Client: My target is a host attachment protein from Gammaproteobacteria, possibly a single domain of it. Its sequence is: MTIWVVAADAARARIFSADTPQGGLREVTDLVHPESRAHARDAASDEPGTTFDRMGQGQHSMGKKVEPKDEEALRFAKELATMLDSARTAGQYDRLYVVASPRFLGVLRDALGESTRKLVAADIDKNLVAHKVEEIRAHLPARL

The starting design is an 80-residue minibinder: GSERLRRRFRELSKNFDGKQRRAFFRMLLRAQRELREARENGASEEEIERIKRRYRQFFIIIFGIPPEKAEELVALADSQ

Structure prediction before any mutation:
């Protein structure tokens, strides 16, 4: 059994492997989406009003009004999902843990193939991508 | 072009099982398609290099391709 752990946000994903269910994590790779980083400072505000102002004022059937940061986050989630789906098909892991903010986690799960989603053993609703590997491990179940 | 790419595919996938070989082939085709479409849409060389870097990482991470071979592979994928 091969276990992978993905810690991600809209700009970065770190992928780890665990050789045993109780063991530590070994970093496999670090994926960066520079375009999301260019917009990260502008994403400090997550005010709901920005999302509903135009929709609530009579624009119910409108074209996509996606902020550049949201477009890049979706693009990164699709890239990450493509990688995770391909790695599953290639037999690189049998079980997956995903650690990400609620917003990015939802986007990523929607982009994953159904077979890959079935291998997700747990989601951890925290953005820990910049944390030390030991801290990320501590937020996961003691037995993976 | 195409002959060199096929030769590299066979060489690099020699010890893959059937699932790995099929996933590798599909990833290679995806890289070719994405690079071709980007160039057809007028993508800058910076955009092309970004796509190449992404697929290079995928080949290394998923299939264990040595970095220099992954670089050659994406270059061949770009040459049609």
């Amino acid at each position: 059994m091969t276990i992978w752990v993905v810690a991600a946000d809209a700009a970065r994903a770190r992928i780890f492997s665990a050789d045993t269910p109780q063991g530590g994590l070994r970093e496999v790779t670090d994926l960066v989406h520079p375009e999301s980083r260019a917009h990260a400072r502008d994403a400090a505000s997550d005010e709901p009003g920005t999302t509903f102002d135009r929709m609530g004022q009579g624009q119910h059937s409108m074209g996509k009004k996606v902020e550049p940061k949201d477009e890049e986050a979706l693009r990164f989630a699709k890239e990450l999902a493509t990688m995770l789906d391909s790695a599953r098909t290639a037999g690189q892991y049998d079980r997956l843990y995903v650690v990400a903010s609620p917003r990015f986690l939802g986007v990523l799960r929607d982009a994953l193939g159904e077979s890959t989603r079935k291998l997700v053993a747990a989601d951890i609703d925290k953005n820990l991508v910049a944390h030390k590997v030991e801290e990320i491990r501590a937020h996961l179940p003691a037995r993976l | 072009g195409s002959e060199r790419l096929r030769r590299r595919f066979r060489e690099l996938s020699k010890n893959f099982d059937g699932k790995q070989r099929r996933a590798f082939f599909r990833m290679l085709l995806r890289a070719q398609r994405e690079l071709r479409e980007a160039r057809e849409n007028g993508a800058s060389e910076e955009e092309i290099e970004r796509i190449k870097r992404r697929y290079r990482q995928f080949f290394i991470i998923i299939f264990g391709i040595p970095p220099e071979k992954a670089e050659e592979l994406v270059a061949l994928a770009d040459s049609q």

How does it sit on the target?

Consultant: All structures and effects on binding here are computed, not measured. The binder uses its second and third helices. On helix 2, Q20 meets target A90, A23 lies against target T89 and A90, and R30 rests on target T82. On helix 3, R50 and R54 form salt bridges with target E35 and E79, respectively. Further along, F58 touches target M83, I61 target T29, and F63 target A90. Binder I62 sits against target M83, S86 and A87, with a backbone hydrogen bond to Q92.

Client: With that as the parent sequence, what do R30S and I62F do together?

Consultant: The pair is predicted to be strongly deleterious. The variant has no reliable placement on the target, so its contacts are unknown. Serine may be too short to reach target T82, and phenylalanine may crowd the surface around target M83, but their effects can't be separated.

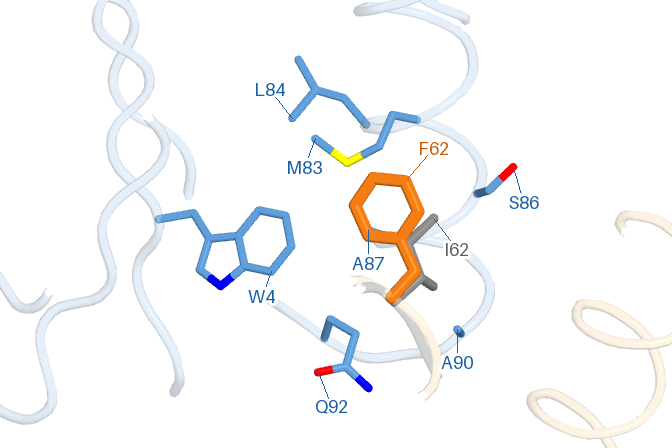
I62F overlaid on the parent's pose near target M83, S86 and A87, with the old side chain gray, the new one orange and target residues blue. In every panel, a dashed line is a polar contact in that particular model; the discussion ignores those that don't recur across predictions.

Client: What about R50Y?

Consultant: R50Y is predicted to be strongly beneficial. Tyrosine gives up the salt bridge to target E35, but hydrogen-bonds to target H33 and E79 and lies against P34, R37 and E79. Binder R54 also trades its packing against target E79 for a hydrogen bond to the target's V32 backbone. A ring with a polar tip seems to suit this junction of loop and helix. R50Y joins the parent sequence.

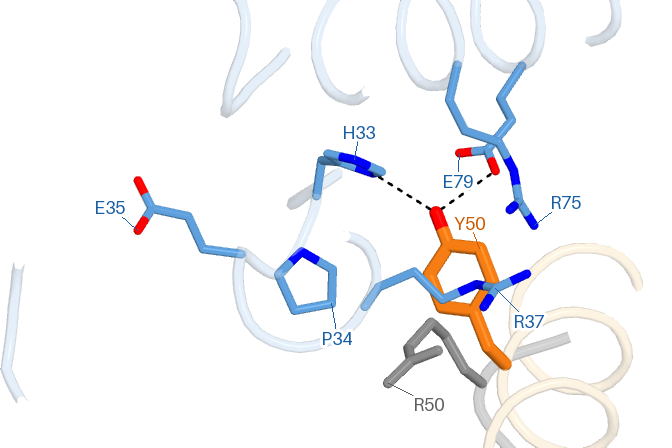
R50Y among target H33, P34, E35, R37 and E79.

Client: And R54H, F58W and I61L, all on helix 3?

Consultant: Together they are predicted to be highly deleterious, and no dependable binding arrangement emerges. In the parent, R54 bonds to target V32 and E79, F58 touches target M83, and I61 touches target T29 and M83. Histidine, shorter and mostly uncharged, could lose those bonds, while tryptophan and leucine could fit poorly. Any of them might be responsible.

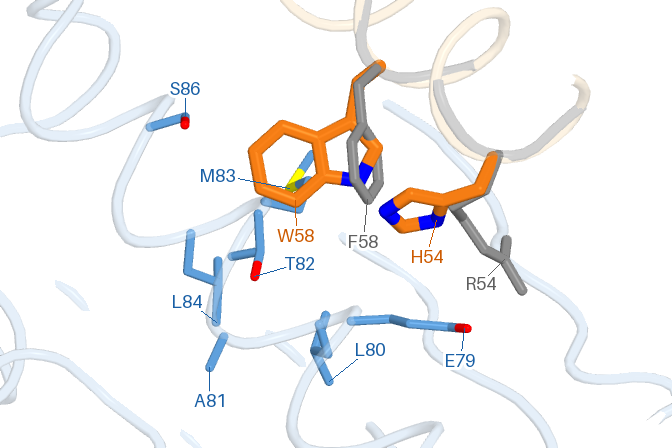
R54H and F58W overlaid on the parent's pose beside target E79, T82 and M83.

Client: How does Q20E fare?

Consultant: It is predicted to be deleterious. Glutamine and glutamate both only graze target A90 and Q92, so the contacts don't explain why adding a negative charge hurts here. Q20 stays.

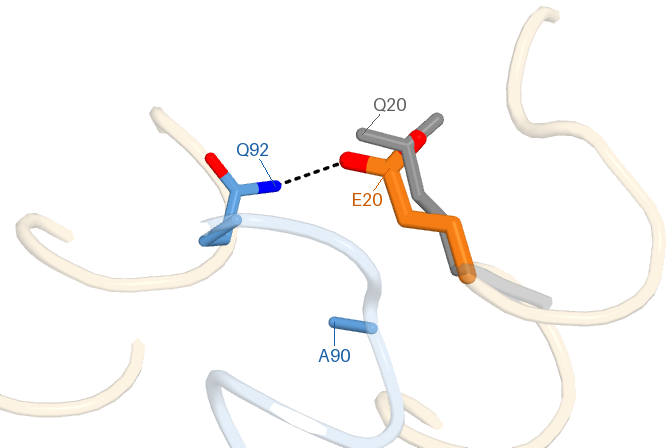
Q20E near target A90 and Q92.

Client: What happens with K19R and S44P?

Consultant: This variant is predicted to be beneficial and becomes the parent sequence. On helix 2, lysine hardly reaches target T89 and A90, whereas arginine settles against them and G91, perhaps thanks to its longer reach and broad tip. Binder position 44 has no lasting target contact either way. Proline could stiffen its loop, though, so the credit remains unassigned.

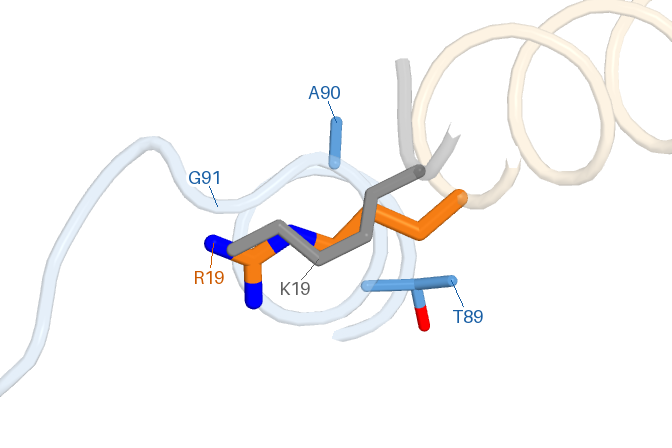
K19R beside target T89, A90 and G91.

Client: How about R30L with Q57Y?

Consultant: That combination is predicted to be deleterious. Leucine keeps little of arginine's contact with target T82. On helix 3, Q57 hydrogen-bonds to the backbone of target D30, while tyrosine bonds to target T29 instead and leans on T29 and L31. Binder I61 also gains contact with target M83, but the added packing apparently doesn't repay the losses.

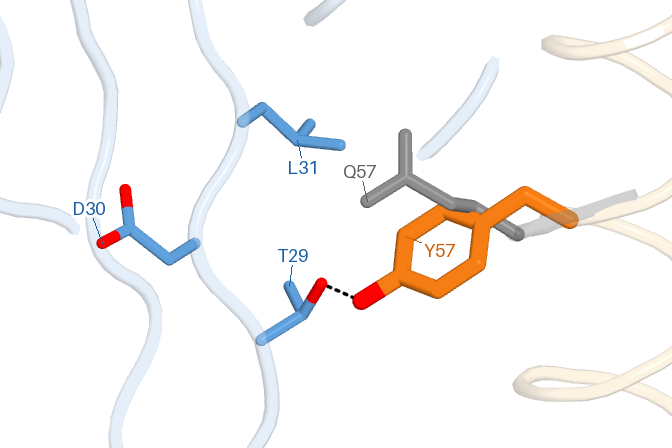
Q57Y along target T29, D30 and L31.

Client: What does F58E do?

Consultant: F58E is predicted to be deleterious. Phenylalanine covers target L31 and M83, while glutamate retains only M83. Elsewhere, binder R30 gains a hydrogen bond to target S86 and binder I61 reaches target V28, but binder E47 loses its salt bridge to target R37. The likely cost is putting a charge on a hydrophobic patch.

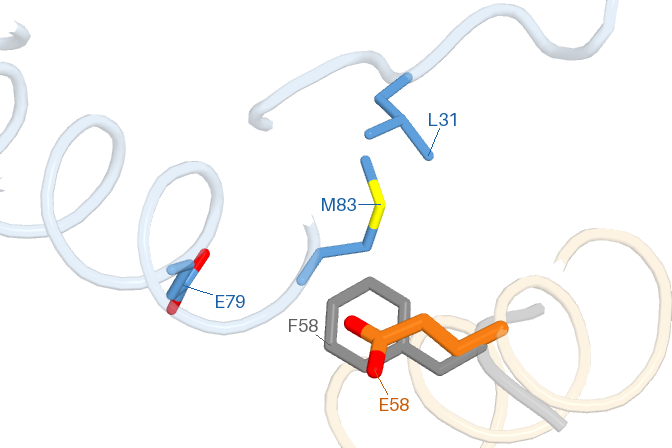
F58E with target L31, E79 and M83.

Client: And I62L?

Consultant: This mutation is predicted to be deleterious. Leucine preserves the contact with target M83 and the backbone hydrogen bond to Q92, but loses target S86 and A87. Binder Y50 also slips away from target R37. Since leucine and isoleucine are the same size, where the side chain branches probably matters.

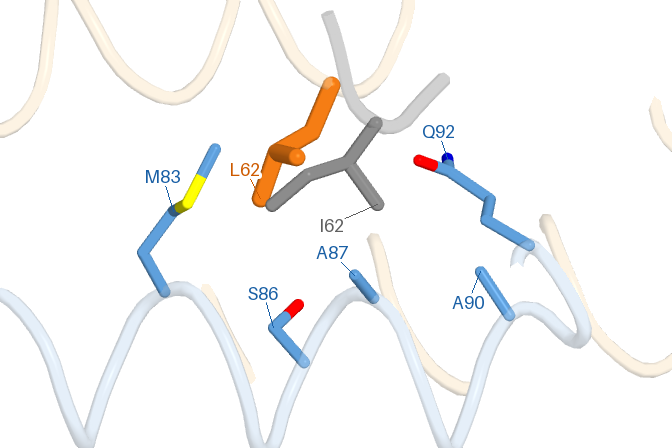
I62L facing target M83, S86, A87 and Q92.

Client: What if A23Q and I62M come together?

Consultant: They are predicted to be strongly deleterious, leaving the binder's position uncertain. The small A23 lies against target T89 and A90, where glutamine may lack room. Unbranched methionine may also miss isoleucine's fit against target M83, S86 and A87. Neither mutation can be singled out.

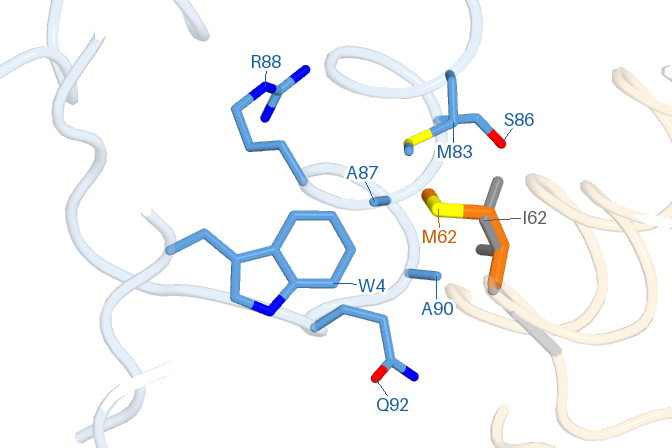
I62M overlaid on the parent's pose near target M83, S86, A87 and Q92.

Client: What about F63M?

Consultant: By itself, F63M is predicted to be severely deleterious. The parent's ring rests on target A90, and the variant can't be placed reliably. That contact hardly explains so large an effect, although the rigid ring might also support the binder's own shape.

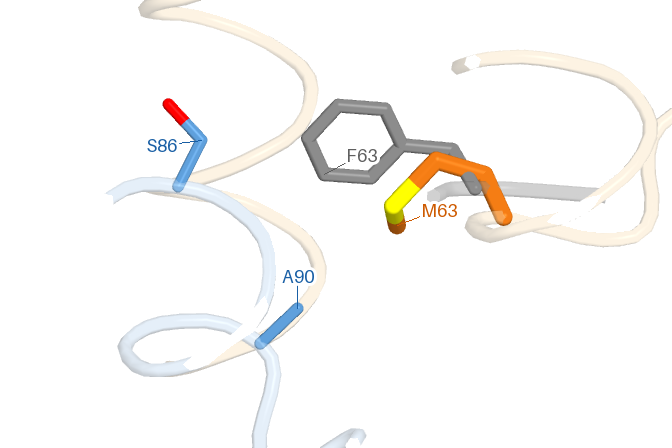
F63M near target S86 and A90.

Client: How does Y50M compare with the parent sequence?

Consultant: It is predicted to be strongly deleterious. Tyrosine lies against target P34, R37 and E79 and hydrogen-bonds to E79, while methionine merely brushes P34. Binder E47 also loses its salt bridges to target R37 and R75. This suggests that the ring and hydroxyl help hold this whole end of helix 3 in place.

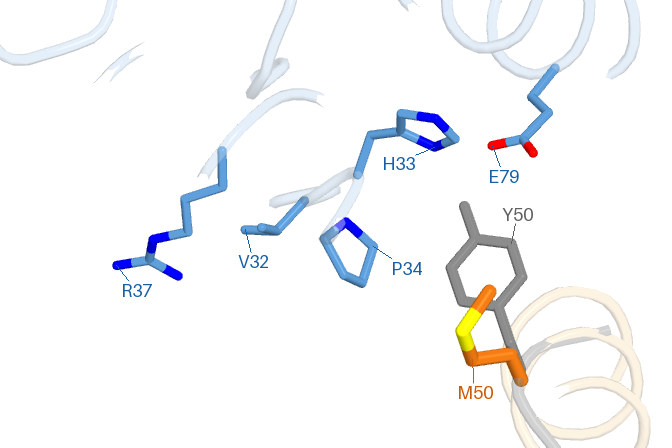
Y50M among target H33, P34, R37 and E79.

Client: And I62V?

Consultant: Valine there is predicted to be deleterious. It keeps target M83, A87 and the backbone hydrogen bond to Q92, but loses S86. A new contact between binder F58 and target E79 apparently doesn't compensate. Taken with I62L, this suggests the site favors both isoleucine's branching and its length.

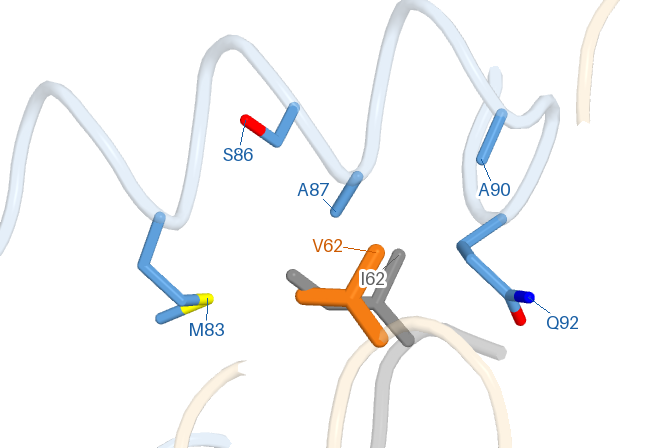
I62V facing target M83, S86, A87 and Q92.

Client: What about the same swap next door, I61V?

Consultant: I61V is predicted to be beneficial and is carried forward. In this parent, isoleucine touches target T29, while valine touches both T29 and M83. Binder Q57 also gains a hydrogen bond to target T29. The smaller side chain may let helix 3 sit more snugly against the target's strand.

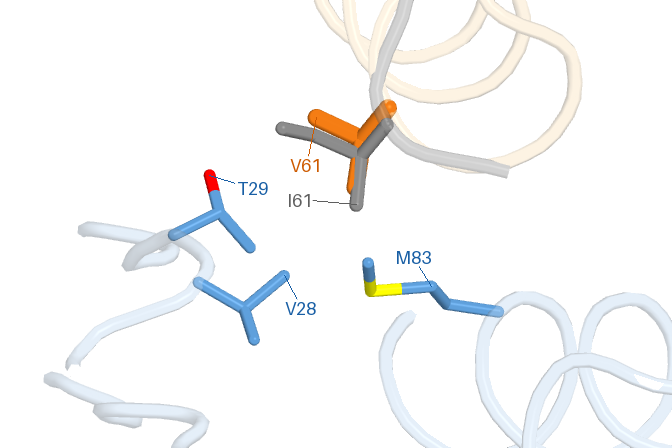
I61V beside target V28, T29 and M83.

Client: What comes of E47L plus Q57M?

Consultant: The variant is predicted to be highly deleterious. Leucine forfeits the salt bridges to target R37 and R75 and finds no stable replacement contact. Methionine loses the hydrogen bonds to target T29 and the D30 backbone, only skimming T29. Binder R54 gains packing against target E79 but loses its bond to target V32. Both mutations remove polar pairings, so either or both could explain the drop.

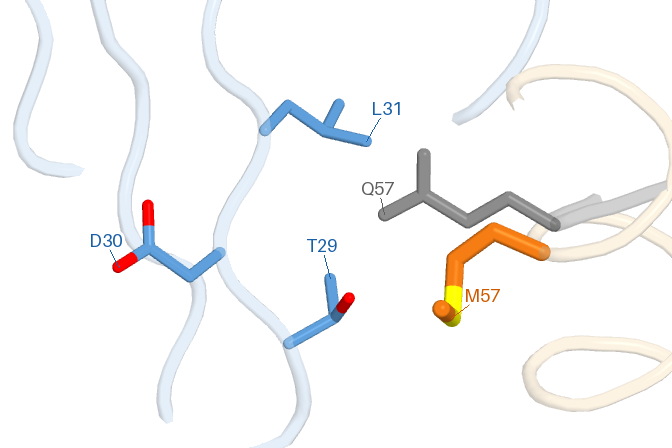
Q57M along target T29, D30 and L31.

Client: And G1M, M27L and E40R together?

Consultant: That set is predicted to be beneficial, and all three enter the parent sequence. On helix 2, M27 only grazes target T82 and S86, whereas leucine sits against S86. Binder positions 1 and 40 make no persistent target contact before or after. Leucine's fit is a plausible explanation, but no variant isolates it.

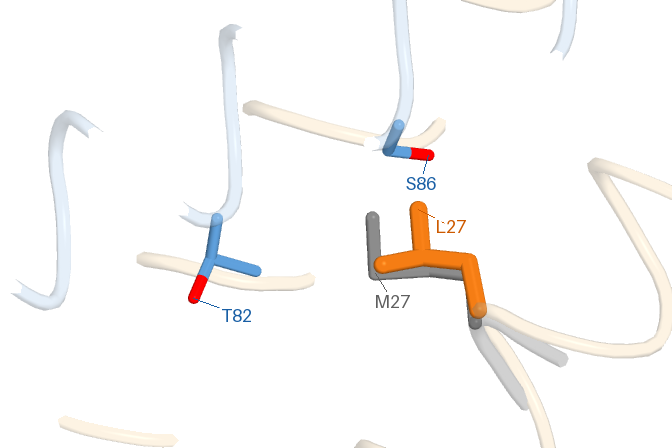
M27L near target T82 and S86.

Client: What about R19F with F63M?

Consultant: These are predicted to be strongly deleterious, with no trustworthy placement of the binder. In the parent, R19 hydrogen-bonds to the backbone of target R88 and T89, which a phenylalanine side chain cannot do. However, F63M alone is already very damaging in an earlier parent, so the contribution of R19F is unknown.

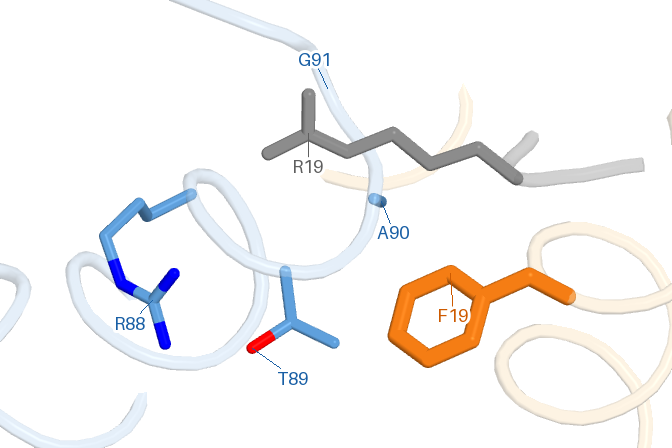
R19F beside target R88, T89, A90 and G91.

Client: Which design comes out best overall?

Consultant: The one carrying G1M, K19R, M27L, E40R, S44P, R50Y and I61V. It is predicted to be far better than the start, with a confidently modelled interface: MSERLRRRFRELSKNFDGRQRRAFFRLLLRAQRELREARRNGAPEEEIEYIKRRYRQFFIVIFGIPPEKAEELVALADSQ

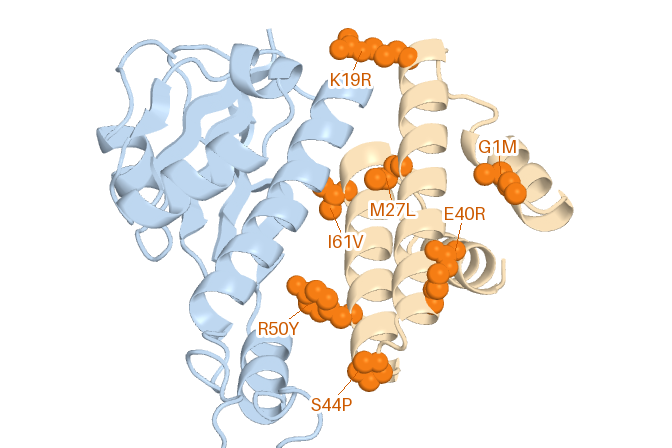
The final complex, with the target pale blue, the binder pale orange and side chains that differ from the start as orange spheres.

Client: So what does this target want from a binder?

Consultant: The predictions favor a helix 3 that is polar at one end and hydrophobic at the other. At the polar end, acidic E47 pairs with target R75, Y50 offers a ring and hydroxyl to target H33, R75 and E79, and basic R54 links target V32 and E79. Binder Q57 supplies an amide for target T29 and D30. Around target M83, they favor aromatic F58, compact V61 and isoleucine at 62, followed by the F63 ring on target A90.

On helix 2, the favored design has R19 bonding to the backbone of target R88 and T89, small A23 against target T89 and A90, L27 on target S86 and R30 on target T82. Support for these, and for binder E47, R54 and Q57, is less direct because they change only in combinations.

The predictions argue most clearly against replacing the rings at binder positions 50 and 63 with methionine. They also disfavor glutamate at 20 or 58, and even leucine or valine at 62.